# Designing a nanobody against a BrnT family toxin

Our target is a bacterial BrnT family toxin: MNFEWNELKDQRNYKKHGIFFAEAATALFDPHAIQIPDHDSDSSEERFIALGYSIKSRLLIVVYTIRTYVGKEEVYRIISARKATKTEQKQYEK

Our starting nanobody, numbered sequentially along the chain: DVQLQESGGGLVQAGGSLRLSCAASGSIDDFYDMGWWRQAPGKEREFVARIAFGTIKNLADSVKGRFTISIDSAENTLALQMNRLKPEDTAVYYCFASDSREYWGQGTQVTVSS

Co-folded model of the target and the binder:
């Protein structure tokens, strides 16, 4: 998997949620991660929400999009990330 | 096989309220994503509201502040409270749910008259 993100959004996300996008990206490698579409009306690109464990063993909600550049494999663009709530953890454990 | 059944549609005057319900044949807690879409005559189906993972709520800009989405675990239903209805809200409203596959109800008509 190839990842990208906006560095300013990464810094803002860390200040707000305590999660760097580099950690968030590792949650997409969780083989049990649950991925669903995100219906954000302001986006021209289809977004997705993942619920998965990071390499730091934290259950995260990660918002991302998938981009395909000419002559390259898919790139996952991280938009935001935060720790999952207890309610969201129950969804993962079911 | 999952079945979704909408109820609560009808005819209402502008400024009025309606509450839609969606009952699932299985446990509502088995879905990762649930929501409402609507389709007016001659238009494409459009997003209205959703709840993901039991916590993440999104509403279309056209209904923010007027519509509220909720899950009633005791009744095993998804609800859409629609307040301050406008003629532009006239449509067939469809319940949507997903557990990695997508399921749709048959729809309920909402008609808002001036």

All the structures and binding outcomes here come from computational prediction, and none has been measured.

## Y32D

Taken on its own, Y32D appears to strongly disfavor predicted binding. We are in the binder's CDR1, where Y32 rests against the target's I34 and K94. A tyrosine ring can cover both an isoleucine and the greasy stem of a lysine. Aspartate is short and charged, and with it the model cannot place the binder reliably. The ring's broad surface probably matters here, so we keep the starting design as our running best.

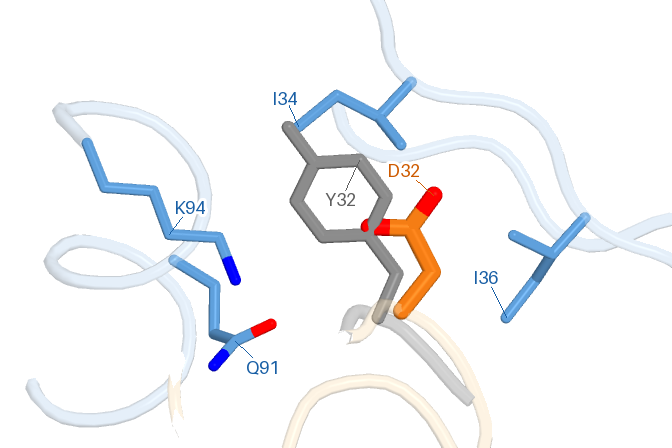
Y32D laid onto the earlier design's pose, with the old side chain gray, the new one orange, and target residues I34, I36, Q91 and K94 blue. Dashes in these pictures mark polar contacts in a single prediction; the text goes by what most predictions agree on, which may be fewer bonds.

## R50L

It seems that R50L, when placed in the running best, is very unfavorable to predicted binding. Look at what this CDR2 arginine does along one target loop: it hydrogen bonds to the backbone of P37, forms a salt bridge with D38 and leans against H39. Leucine can supply neither the hydrogen bond nor the charge, which may be why the variant has no dependable binding pose. R50 stays.

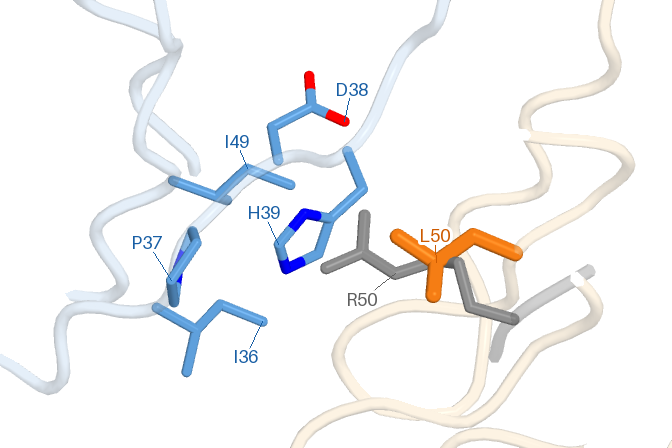
R50L with the target's I36, P37, D38, H39 and I49.

## D33W

Benchmarked against the running best, the D33W variant ranks far lower for predicted binding. Back in CDR1, the binder's D33 lies against the target's I36. Tryptophan offers an isoleucine much more hydrophobic surface, yet the model finds no convincing arrangement for the complex. The ring may be too bulky, or the acid may have a job that a ring cannot do. This swap alone cannot tell us which, and we keep D33.

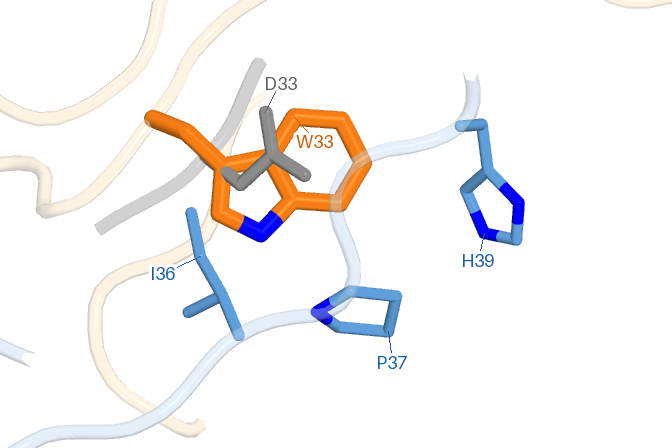
D33W with the target's I36, P37 and H39.

## F53N

The F53N change seems to hurt predicted binding badly. F53, in the binder's CDR2, nestles among the target's I34, I36, I49, L51 and I61, and also meets Q91. That is a largely hydrophobic patch, well suited to a phenyl ring. With the smaller, polar asparagine, the pose becomes uncertain, presumably because the patch has lost its cover. We keep the phenylalanine.

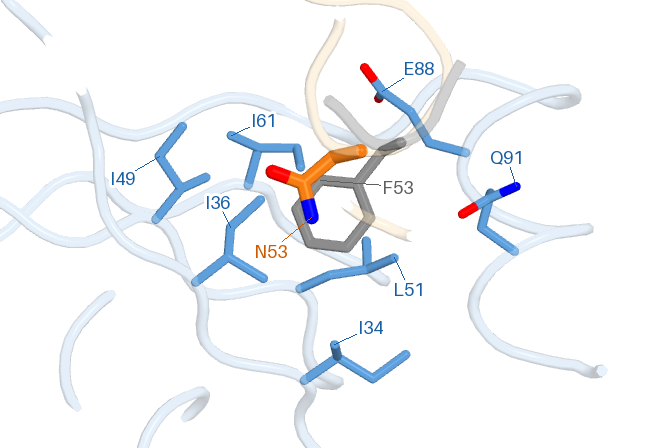
F53N laid onto the earlier design's pose, with the target's I34, I36, I49, L51, I61, E88 and Q91.

## F31Y

By itself, F31Y appears to be binding-neutral in the prediction. This CDR1 residue only grazes the target's Q91 and K94, and tyrosine does the same. The added hydroxyl picks up no new interaction with the target, so either ring seems acceptable at this edge of the interface. We continue with the starting design.

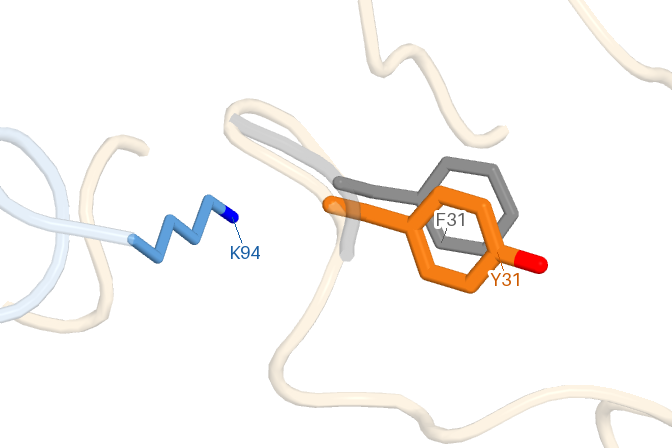
F31Y with the target's K94.

## S100R

Placed in the running best, S100R seems favorable to predicted binding. Now we are in CDR3, where the binder's serine makes no consistent contact with the target. The much longer arginine just reaches the target's H32, A33 and I34. That extra reach may help, but such light contacts do not really explain the gain. We carry S100R forward in the new running best.

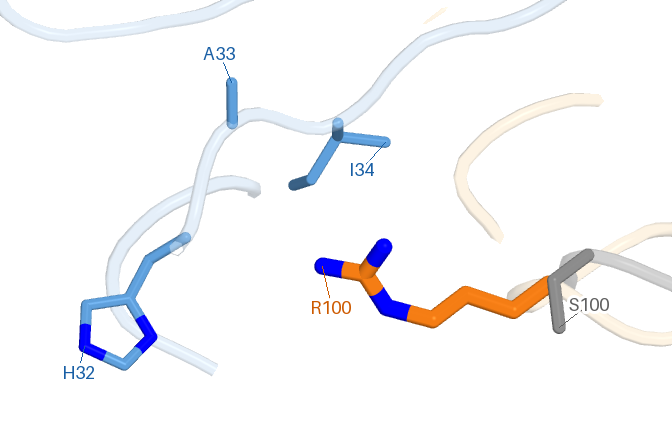
S100R with the target's H32, A33 and I34.

## F53N with R100 in place

Compared with this updated running best, the F53N variant ranks far lower for predicted binding. Once again we remove the binder's ring from the target's isoleucine-rich patch, and once again the model cannot settle on a pose. Whatever the CDR3 arginine contributes, it apparently cannot make up for that loss. F53 remains.

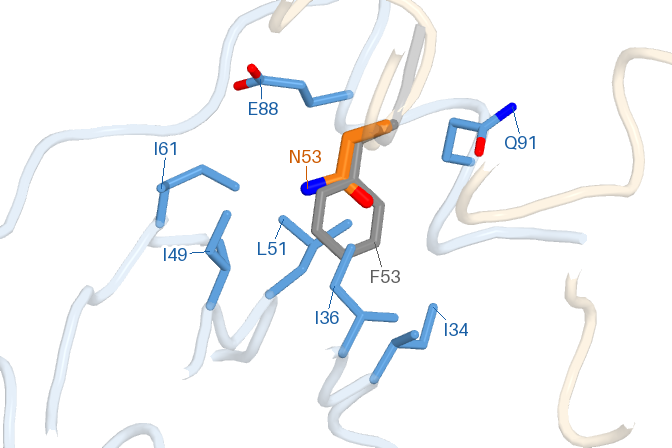
F53N laid onto the earlier design's pose, with the target's I34, I36, I49, L51, I61, E88 and Q91.

## N58S

The N58S change seems to do essentially nothing to predicted binding. N58, in the binder's CDR2, brushes the target's D38 and D40, while the shorter serine brushes only D38. Both side chains are neutral and polar, and neither engages these acids firmly, so there is probably little to lose. The running best keeps N58.

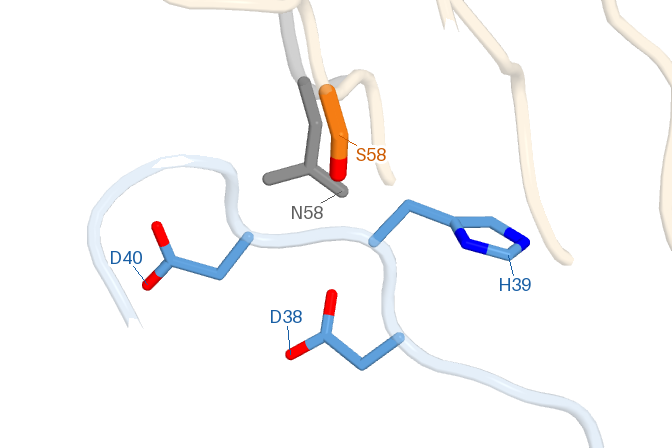
N58S with the target's D38, H39 and D40.

## D33I

Taken on its own, D33I appears to disfavor predicted binding. Isoleucine preserves the contact with the target's I36, but notice what happens elsewhere. The binder's N58 gains a hydrogen bond to the target's D38, while the binder's R50 loses its hydrogen bond to the backbone of the target's P37. One reading is that D33 helps hold R50 in position, and that the new bond does not repay the loss. We leave this swap behind.

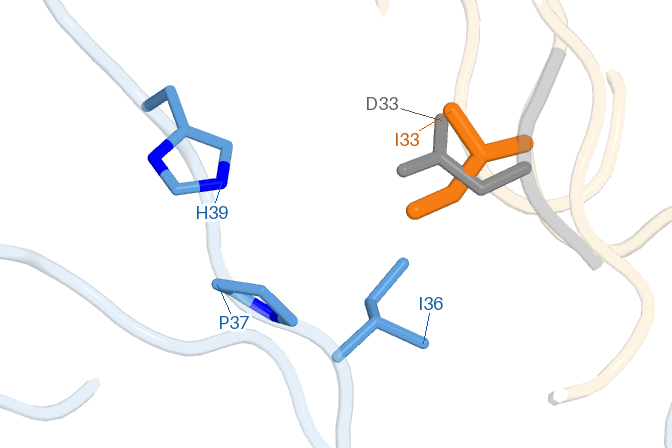
D33I with the target's I36, P37 and H39.

## N58K

It seems that N58K, added to the running best, is favorable to predicted binding. Where the binder's asparagine only skims the target's D38 and D40, lysine lies against D40 and forms a salt bridge with it. A long, flexible side chain with a positive tip suits this acidic loop, and likely supplies what asparagine and serine lack. Our running best now carries S100R+N58K.

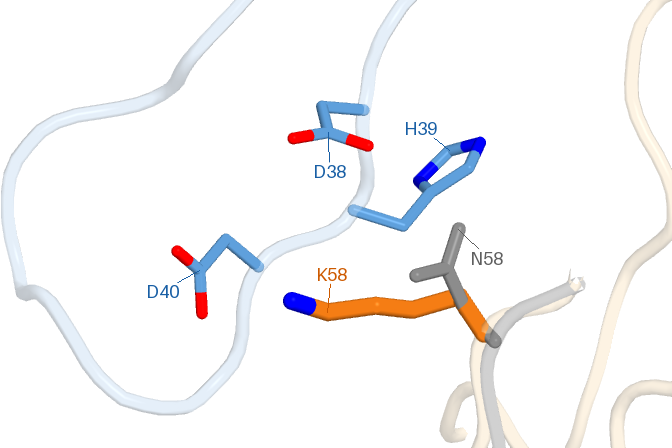
N58K with the target's D38, H39 and D40.

## D33S

Set against the running best, the D33S variant ranks lower for predicted binding. Serine is small and polar, and keeps only a faint contact with the target's I36. The binder's R50 again loses its hydrogen bond to the backbone of the target's P37. Since a small residue also does this, bulk is unlikely to be the whole story, and the missing negative charge becomes a suspect. D33 stays.

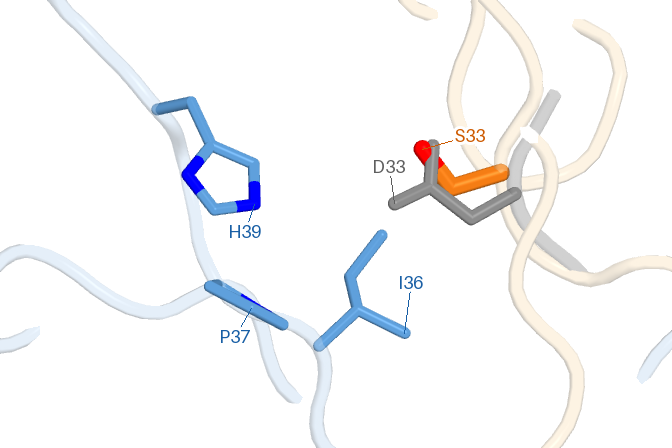
D33S with the target's I36, P37 and H39.

## K58D

The K58D change seems to hurt predicted binding. Reversing the binder's charge here removes both the close contact and the salt bridge with the target's D40, and puts a carboxylate near the target's D38. We have traded an attraction for a likely repulsion. Together with the neutral residues we have seen at this position, that suggests the loop prefers a positive partner, and we keep K58.

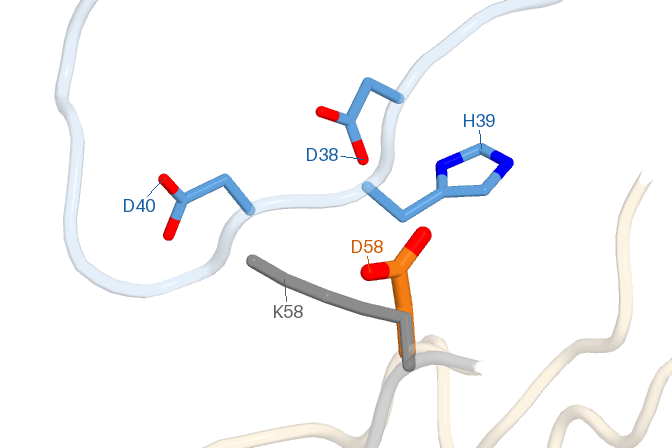
K58D with the target's D38, H39 and D40.

## D33V

As a single swap, D33V appears to disfavor predicted binding. Valine is close to aspartate in size and still sits against the target's I36. Even so, the hydrogen bond from the binder's R50 to the target's P37 backbone disappears. Roughly matching the size and keeping the local contact do not seem to be enough, so the running best is unchanged.

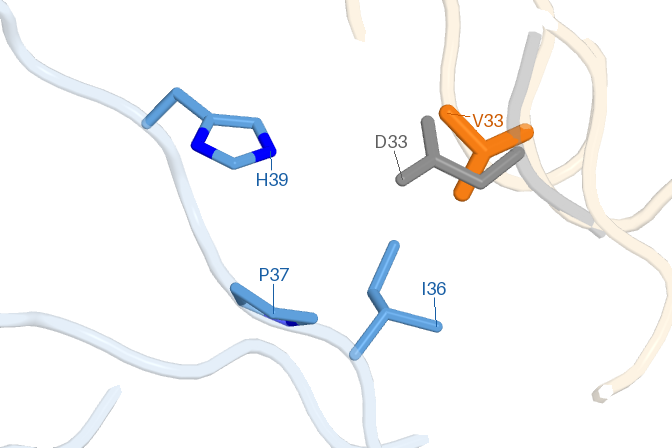
D33V with the target's I36, P37 and H39.

## F53W

It seems that F53W, in the running best, is very unfavorable to predicted binding. Tryptophan keeps an aromatic side chain facing the target's hydrophobic patch, but its fused rings are larger and include a polar NH. The model gives no trustworthy pose, so we cannot point to a particular clash. We can infer that the patch is selective about shape as well as greasiness. We hold on to F53.

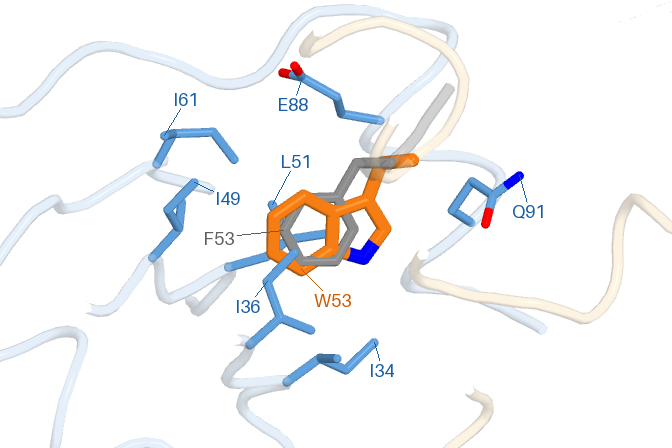
F53W with the target's I34, I36, I49, L51, I61, E88 and Q91.

## F53D

Benchmarked against the running best, the F53D variant ranks far lower for predicted binding. Again the model cannot dock the binder with any certainty. Aspartate gives up the ring's contacts, and occupying the same spot would mean burying a charge among the target's isoleucines and L51, which is generally costly. Polar, larger and charged replacements have now each fared much worse, and F53 stays.

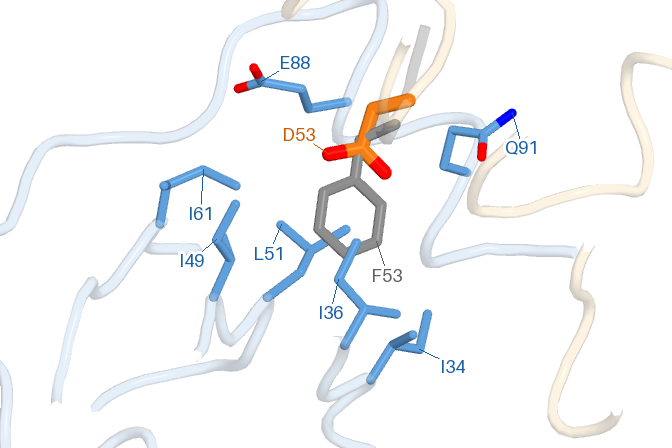
F53D laid onto the earlier design's pose, with the target's I34, I36, I49, L51, I61, E88 and Q91.

## D33L

The D33L change seems to hurt predicted binding. Leucine branches at the same carbon as aspartate and maintains the contact with the target's I36, but the binder's R50 loses its bond to the target's P37 backbone. Isoleucine, serine and valine show the same loss, and like tryptophan they all lack the carboxylate. An acid that steadies R50 would fit the whole series, although that remains an inference. We retain D33.

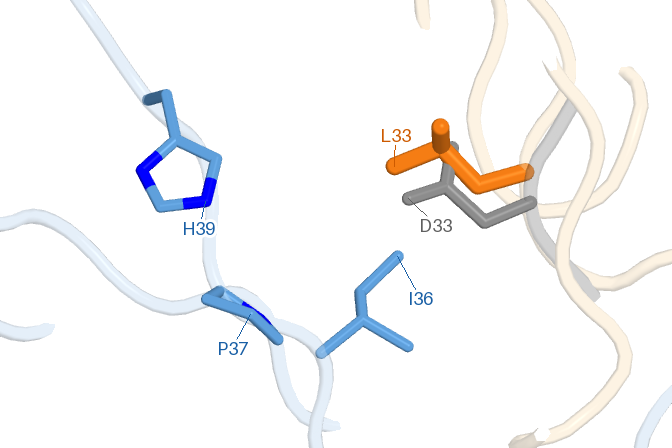
D33L with the target's I36, P37 and H39.

## G54L

Taken on its own, G54L appears to favor predicted binding. This CDR2 position comes right after the binder's F53. Glycine has no side chain and makes only glancing contact with the target's T87 and Q91, whereas leucine settles against both of these helix residues. Although they are polar, threonine's methyl group and glutamine's stem offer nonpolar surface, and leucine probably fills spare room beside them. We carry G54L forward.

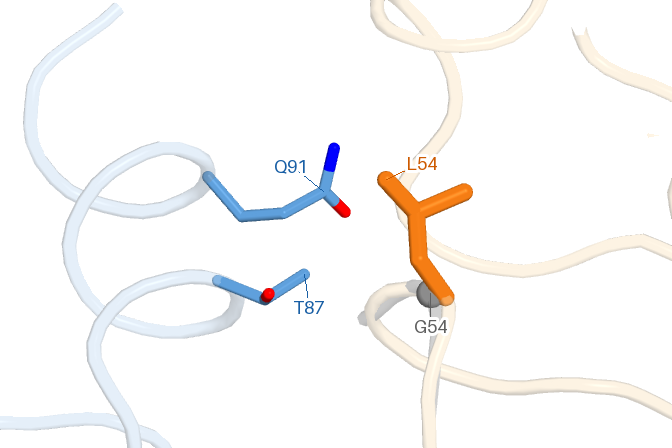
G54L with the target's T87 and Q91.

## The resulting design

Our best design overall carries G54L+N58K+S100R: DVQLQESGGGLVQAGGSLRLSCAASGSIDDFYDMGWWRQAPGKEREFVARIAFLTIKKLADSVKGRFTISIDSAENTLALQMNRLKPEDTAVYYCFASDRREYWGQGTQVTVSS

It ranks far above the starting nanobody for predicted binding, although the modelled interface is only moderately confident. In this complex, the binder's K58 forms salt bridges with both D38 and D40 of the target.

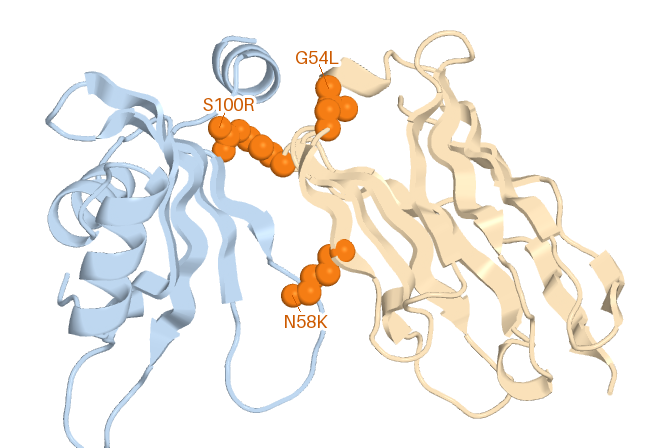
The whole final complex, with the target pale blue, the binder pale orange, and side chains that differ from the start as orange spheres.

## What this target wants from a binder

So what do the predictions favor? On the target's hydrophobic patch around I34, I36, L51 and I61, they favor phenylalanine at binder position 53, with the ring of Y32 covering the target's I34 and K94. Along the target's acidic loop, they favor arginine at binder position 50 and lysine at 58, with aspartate at 33, possibly to support that arginine. They also favor leucine at 54 against the target's T87 and Q91 and, for less clear reasons, arginine at 100. Binder position 31 accepts phenylalanine or tyrosine.

Other modelled contacts are worth noting, though no swap tests them. The binder's W37 and F47 meet the target's H39, and its I56 meets I49 and I61. Its T55 hydrogen bonds to the target's E88, and its D29 and D30 make backbone hydrogen bonds with K94.

On the binder, the predictions argue against a polar, charged or oversized residue at 53, an acid at 32 or 58, and leucine at 50. They also argue against making position 33 hydrophobic just because it faces an isoleucine: a swap can keep its own contact and still cost another residue a hydrogen bond.